# Minibinder changes against a luciferase-like domain-containing protein

Target, a luciferase-like domain-containing protein (possibly one domain of it): MNTEKISFGVNLSVDDYGDCGKFASVAEDLGFDRVCTGEHVMDGNPPRPTIMTIPAMAAAAGATQRIRVMTGIVIAPLYHPVMLAKLVASLDIVSNGRLDFGIGISGQRGTKVEFDALDIPVSSRGRRTDEMLELMKRLWTEDHVTHSGRYFNVEDVTLLPKPHQTPSPPIWVAGRSEAAMRRAIVHGNGWYPYLFTVRRLKATNEQIVSIANEMGKDLSGFHWGLNQPTAISLDSKAALDSAIRNVGQRYVTAERSAEDIAKALCVTGTPEECIRSIEERVETGVKEINFGFLSDTPDEMYRQMELFSEEVMPHFKHN

Starting binder: GRVTKIIRDDDGPDDDESSLKRVTVTESQYENYLANGDISAWEFFSILLDLDPDLVTFGNANS

Computed backbone of the complex, before any changes:
Amino acid sequence: MNTEKISFGVNLSVDDYGDCGKFASVAEDLGFDRVCTGEHVMDGNPPRPTIMTIPAMAAAAGATQRIRVMTGIVIAPLYHPVMLAKLVASLDIVSNGRLDFGIGISGQRGTKVEFDALDIPVSSRGRRTDEMLELMKRLWTEDHVTHSGRYFNVEDVTLLPKPHQTPSPPIWVAGRSEAAMRRAIVHGNGWYPYLFTVRRLKATNEQIVSIANEMGKDLSGFHWGLNQPTAISLDSKAALDSAIRNVGQRYVTAERSAEDIAKALCVTGTPEECIRSIEERVETGVKEINFGFLSDTPDEMYRQMELFSEEVMPHFKHN
Amino acid sequence: GRVTKIIRDDDGPDDDESSLKRVTVTESQYENYLANGDISAWEFFSILLDLDPDLVTFGNANS
Repeated sequence: MNTEKISFGVNLSVDDYGDCGKFASVAEDLGFDRVCTGEHVMDGNPPRPTIMTIPAMAAAAGATQRIRVMTGIVIAPLYHPVMLAKLVASLDIVSNGRLDFGIGISGQRGTKVEFDALDIPVSSRGRRTDEMLELMKRLWTEDHVTHSGRYFNVEDVTLLPKPHQTPSPPIWVAGRSEAAMRRAIVHGNGWYPYLFTVRRLKATNEQIVSIANEMGKDLSGFHWGLNQPTAISLDSKAALDSAIRNVGQRYVTAERSAEDIAKALCVTGTPEECIRSIEERVETGVKEINFGFLSDTPDEMYRQMELFSEEVMPHFKHN
Repeated sequence: GRVTKIIRDDDGPDDDESSLKRVTVTESQYENYLANGDISAWEFFSILLDLDPDLVTFGNANS
């Protein structure tokens, strides 16, 4: 049996973005393996502040020595591929090869605002991203690249420096459908789902294996990721109430309570309850989990990180 | 009652009719989607399919 260790990431959560480095330093000191954040160019209605993931992860890398930094996720189709390839190579170098390059194509209702502001058709984002990844991988490994594609054309371009990691940082692909799974297999090195039940995780991981076998693709070293909403407390009801407020309430219907939804989509409860819930997810084949601690305050968020580090993580490191 | 809508697979290839899906949900599920300001139709109903596979149906838009 493969005894591969589970890696533990934490999603960045700060009130002041000037604290990205401090957050990463705390996560490193607590023994987390990765710090991760997403991005939006425009976020929310009414608009609310957010920053881009590459600058945030650069600050995280600069404040730390060992923890990995992950763009989870870059909204790839909002970028030009030459510029993004350069940004990724730069971040990989300044982090000394600690970068995981997570990408997606955005599924938020407000997505159209971002795409319209950049004059990019929303409908093009899937095929556009596939072409981007193809070109970027060549820019990272080849000199004198000429590419004539549907969306992008370059002639005799040499991008330097190349990334620190060879052939590139690992590429984790987010999404919810077969098209995203195929993107992960063909263009990426990993899968990064969000808001999946245990049943869906199992089914989707099996589907990725089946598709890869049909293509003759080897998944050795493939990153089986997960973006996991989590609420942990010694008070089981407090943890569940947090998961209900932050996740469960969004999907409540006449047919399913907010509590049932929170339990299906979140890791929630006491350390022992969280361990069992994480074990269920690990049994689906997930190996690299980024935990998003659901909290109403920064102090409660750090308390959750400390409790998780002290009472949950050792269970999975002591086999 | 049930509500049927045509939505786009956010992960799908561009300009391809295969990216369009017919989704059928309960009226309660649809009303909750409309009240939820920040989630795309694809993300929301895909999550509901996962939660309630007997109550949510996805099909190809042109079948």

All structures and the effects of all changes were inferred from computed predictions, not measured.

Mutant 1. L51H+P53N was predicted to make a far looser binder than its parent, the starting design. Binder Leu51, in helix 2, had rested against target Arg256, Ile261 and Leu265, while loop residue Pro53 only grazed target Arg199. The mutant could not be placed reliably. A polar histidine may have suited that largely hydrophobic patch poorly, though removing proline could also have loosened the loop.

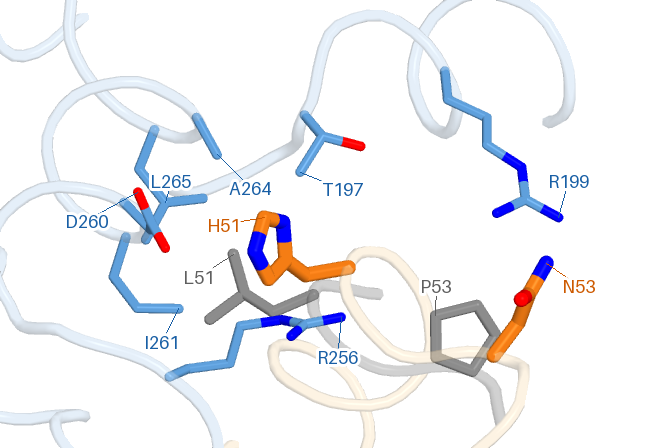
L51H+P53N near target Arg199, Arg256, Ile261 and Leu265, with old side chains gray, new ones orange and target residues blue. Dashes in these pictures mark polar contacts in a single prediction; the text follows the consensus of the predictions, so the two can differ.

Mutant 2. Change: D10S+D50N. Predicted hold on the target: looser. Binder loop residue Asp10 had formed a salt bridge with target Arg125, and Asp50 in helix 2 had hydrogen-bonded to target Thr197 beside Arg199 and Arg200. No dependable pose emerged. Removing negative charges near these arginines plausibly cost attraction, but the two changes were not separated.

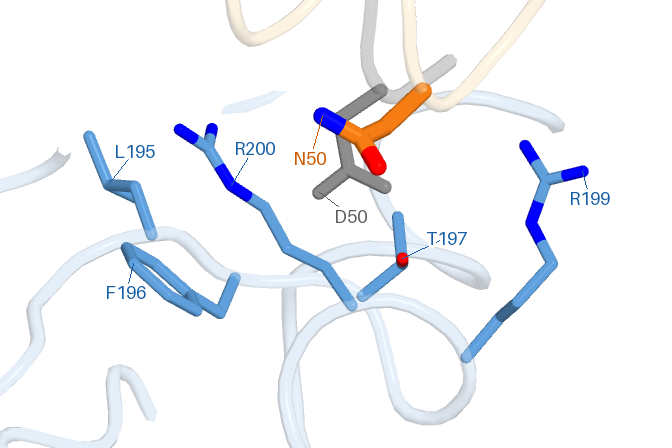
D50N near target Thr197, Arg199 and Arg200.

Mutant 3. Where D15N+E43M was made, predicted affinity was about preserved, and the parent was kept. In binder helix 2, Glu43 had lain against target Arg176; methionine also reached Gly107 and Tyr194. Binder loop position 15 only brushed target Ser123 before and after. The wider contact brought no evident net benefit.

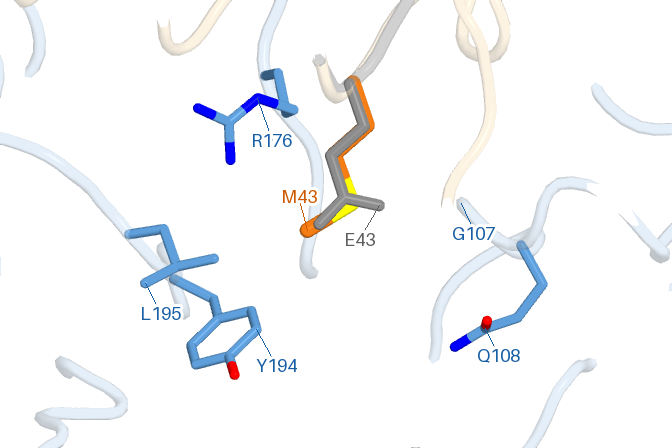
E43M near target Gly107, Arg176 and Tyr194.

Mutant 4. Scored S28V+F44V. Computed verdict: a large loss. Binder Ser28, in helix 1, had hydrogen-bonded to the backbone of target Ala254, and Phe44, in helix 2, had leaned on target Tyr251. Valine offered neither a hydroxyl nor an aromatic ring, so either change could have mattered. The new pose was too uncertain to read.

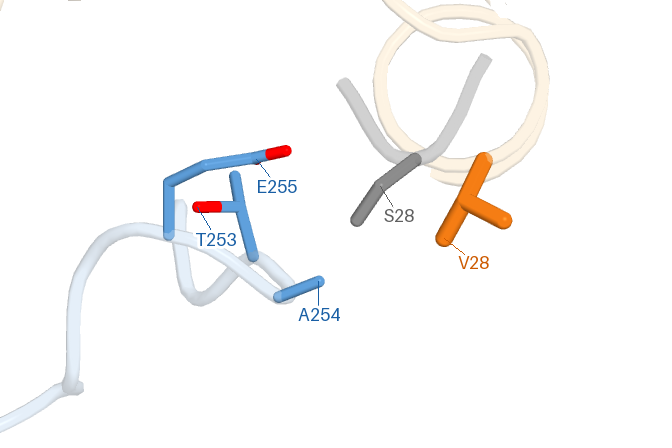
S28V near target Thr253, Ala254 and Glu255.

Mutant 5. D10Q+E43W was predicted to make a tighter binder than the parent. Where binder Glu43 had met only target Arg176, tryptophan spread across Gly107, Gln108, Arg176, Tyr194 and Leu195. Binder Gln10 stayed against target Arg125 without the salt bridge. The broad, rigid ring probably filled this site better than glutamate or methionine, although Gln10 may have contributed. This mutant became the parent.

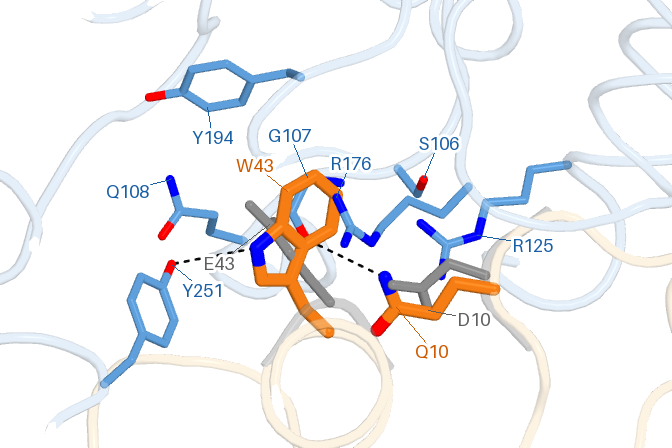
D10Q+E43W near target Gly107, Gln108, Arg125, Arg176 and Tyr194.

Mutant 6. Change: D14E+Q29R. Modelled hold on the target: much looser, with no trustworthy pose. Binder loop residue Asp14 had hydrogen-bonded to the backbone of target Ser124, Arg125 and Gly126, and Gln29 in helix 1 had touched target Thr253. The longer glutamate may have misplaced the carboxylate, or the added positive charge may have been unwelcome on this arginine-rich target.

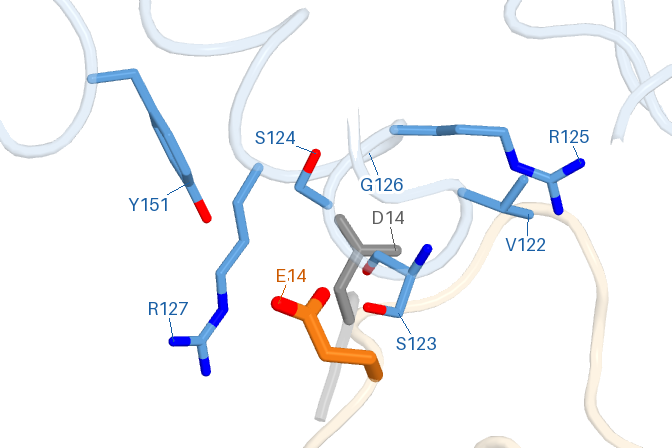
D14E near target Ser123, Ser124, Arg125 and Gly126.

Mutant 7. With L51Y+L55A, expected affinity fell steeply. Binder Leu51 had sat against target Arg256 and Ile261, and loop residue Leu55 against target Glu255; the new contacts could not be established. Tyrosine, like histidine earlier, may have fitted poorly where an aliphatic side chain had been, but the shortening to Ala55 was another possible cause.

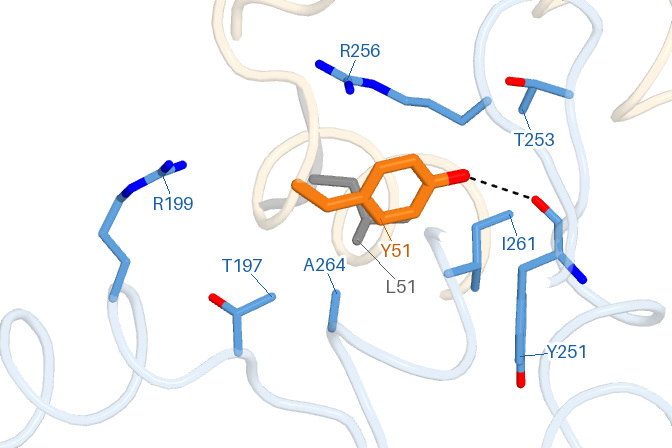
L51Y near target Arg256, Ile261 and Ala264.

Mutant 8. Scored Q10L+D50T. Predicted verdict: a loss. Binder Leu10 still lay against target Arg125 and added a backbone hydrogen bond to it. Binder Thr50 kept a hydrogen bond to the side chain of target Thr197, but lost those to its backbone and to Arg199. Together with mutant 2, this suggested a preference for aspartate at position 50, though both mutants also altered position 10.

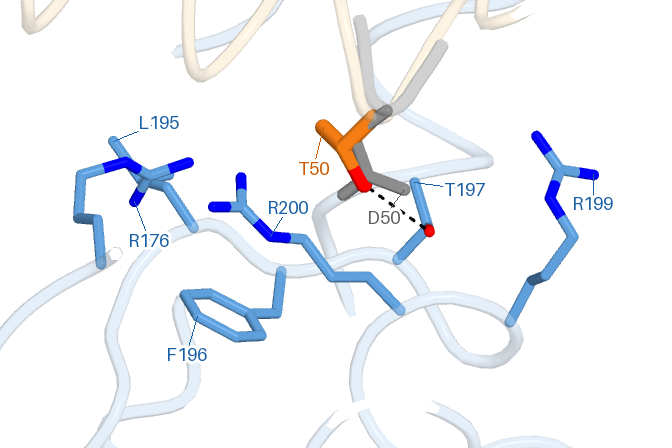
D50T near target Thr197, Arg199 and Arg200.

Mutant 9. G12D+W43E gave a looser binder than the parent in the prediction. Restoring binder Glu43 shrank that position's contact to target Arg176 alone, while binder loop position 12 skimmed target Gly126 and Ala179 as either residue. This supported tryptophan as the source of the gain in mutant 5, although replacing a flexible glycine might have carried its own cost.

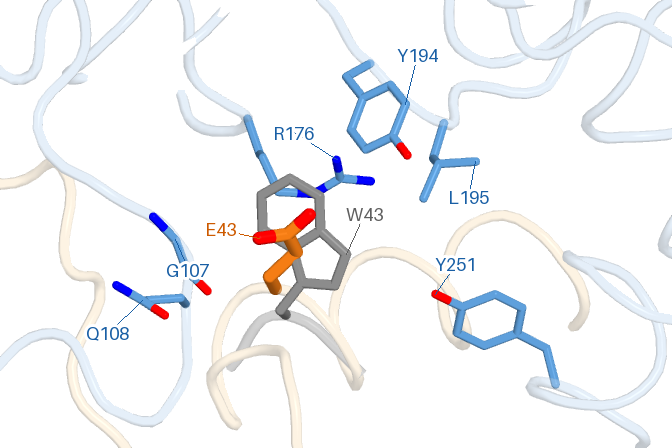
W43E near target Gly107, Gln108, Arg176, Tyr194 and Leu195.

Mutant 10. Change: D14Y+T26K. Computed hold on the target: far looser. Binder Tyr14 lay against target Arg127, giving up the aspartate's hydrogen bonds to the target backbone. In binder strand 2, Lys26 replaced threonine's hydrogen bond to target Glu255 with a salt bridge. Elsewhere, binder Asp52 lost its salt bridge to target Arg256, and binder Ser46 its hydrogen bond to target Arg200. These losses apparently outweighed the new charge pair.

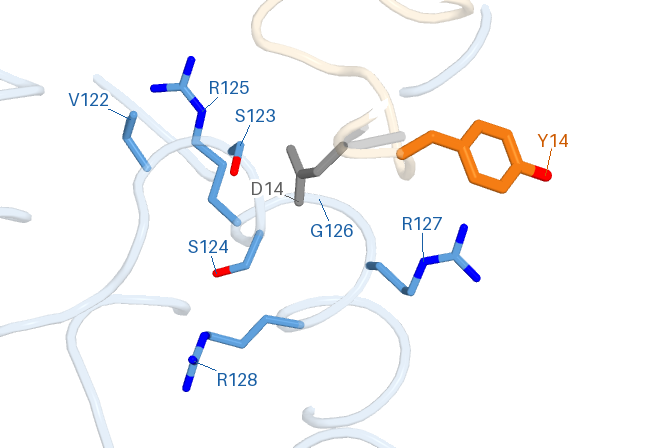
D14Y near target Ser124, Arg125, Gly126 and Arg127.

Mutant 11. Where P13Y was made, predicted affinity climbed. Binder loop residue Pro13 had touched only target Arg127. Tyrosine lay along target Gly126, Arg127 and Asp130 and hydrogen-bonded to Asp130 and Arg183. As the sole change, it earned the credit, probably because its ring covered the target helix while its hydroxyl reached charged partners. Tyr13 was carried forward.

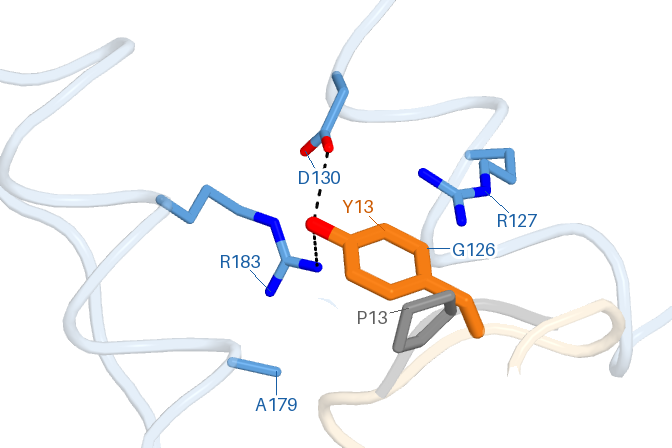
P13Y near target Gly126, Arg127, Asp130 and Arg183.

Mutant 12. Scored Q29K+I39F. Modelled verdict: a heavy loss, with the binder's placement unresolved. Binder Gln29 had contacted target Thr253, and loop residue Ile39 had nestled against target Arg250 and Tyr251. Phenylalanine may have been too bulky there. As in mutant 6, a positive charge at binder position 29 was also a possible cause.

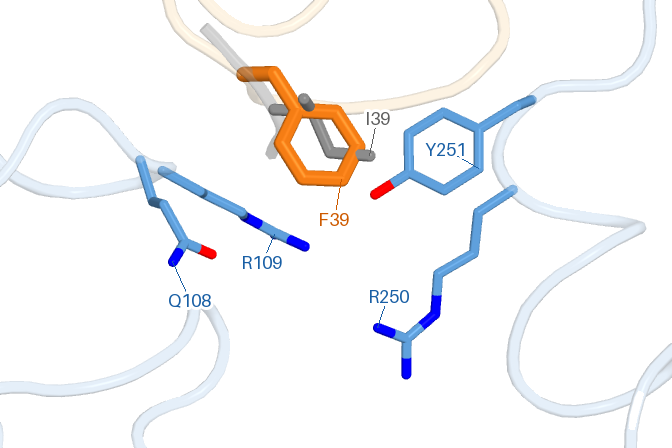
I39F near target Gln108, Arg109, Arg250 and Tyr251.

Mutant 13. D11L+S40I was predicted to bind far more loosely than the parent and yielded no reliable pose. Binder loop residue Asp11 had hydrogen-bonded to the backbone of target Arg176 and Ser177 and to the Ser177 side chain, which leucine's side chain could not do. Binder Ser40, also in a loop, had paired backbone to backbone with target Gln108, a close approach that branched isoleucine might have obstructed.

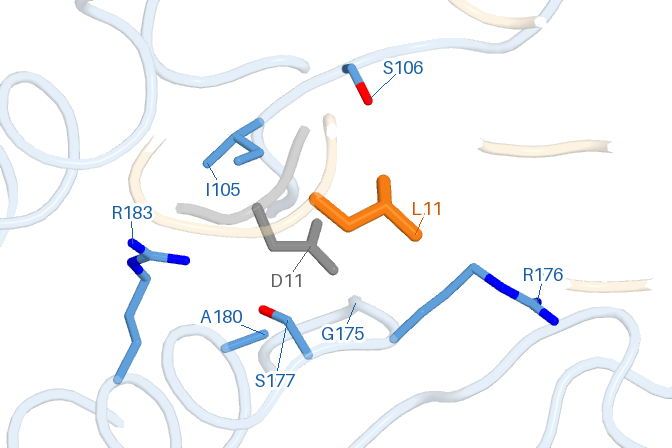
D11L near target Gly175, Arg176, Ser177 and Arg183.

Mutant 14. Change: N32S+N62F. Expected hold on the target: tighter. In binder helix 1, Ser32 kept asparagine's hydrogen bond to the backbone of target Val252 but no longer touched Thr253. Binder loop position 62 made no lasting target contact as either residue. The contacts did not explain the gain. Both changes passed into the parent.

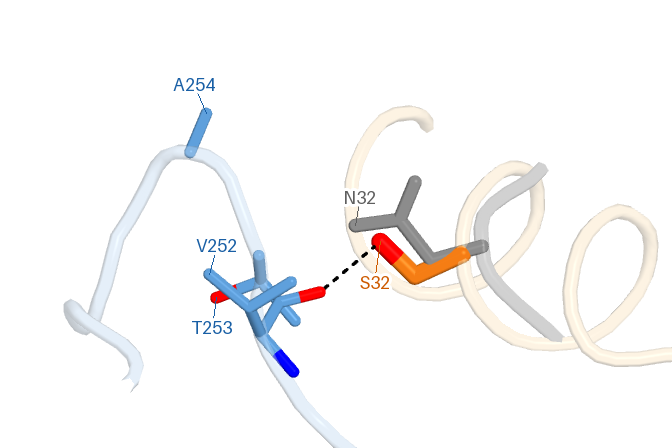
N32S near target Val252, Thr253 and Ala254.

Mutant 15. With D14A+D15G, computed affinity slipped. In this parent, binder Asp14 rested on target Ser123, and binder Asp15 formed salt bridges with target Arg127 and Arg150. Alanine scarcely reached Ser123, and glycine had no stable target contact. The lost charge pairs were a likely cause, though contacts also shifted at binder positions 9 to 11.

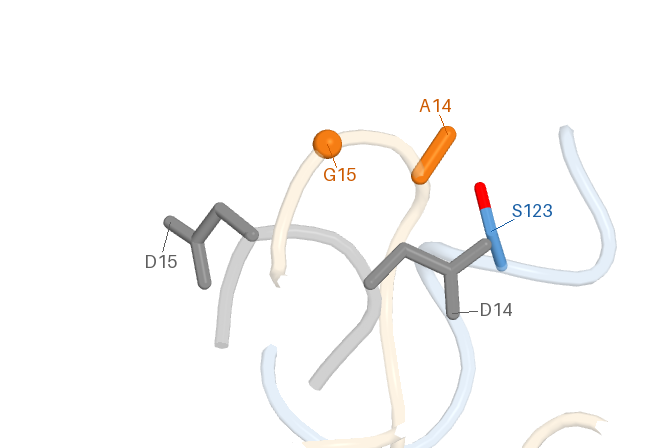
D14A+D15G near target Ser123, with the parent overlaid on the mutant's pose.

The best design was mutant 14, which carried D10Q+P13Y+N32S+E43W+N62F. It had a confidently modelled interface and was predicted to be far better than the start.

Final binder: GRVTKIIRDQDGYDDDESSLKRVTVTESQYESYLANGDISAWWFFSILLDLDPDLVTFGNAFS

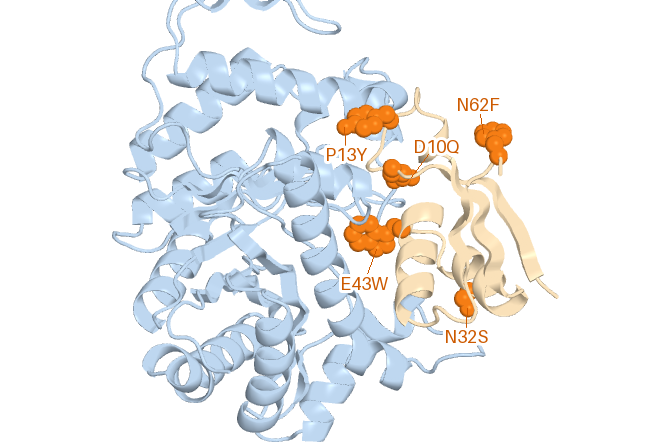
The whole final complex, with the target pale blue, the binder pale orange and side chains that differ from the start as orange spheres.

Overall, the predictions favored an acidic binder with well-placed aromatic rings against this arginine-rich surface. The clearest preference was for binder Tyr13, beside target Arg127 and Asp130. Next came a large aromatic at binder position 43, where tryptophan reached target Gly107, Gln108, Arg176, Tyr194 and Leu195.

The remaining preferences rested on paired changes and were less certain. The predictions favored aspartate at binder positions 11, 14, 15 and 50, where it could meet target backbone, hydroxyls or arginines. They also favored hydrophobic binder Ile39 and Phe44 against target Tyr251, aliphatic Leu51 against target Ile261 and Leu265, and small polar Ser28 and Ser40 close to the target backbone. Changes to avoid, by the same evidence, included replacing those aspartates, putting a polar ring at binder position 51, adding bulk at 39 or 40, and placing a positive charge at 29.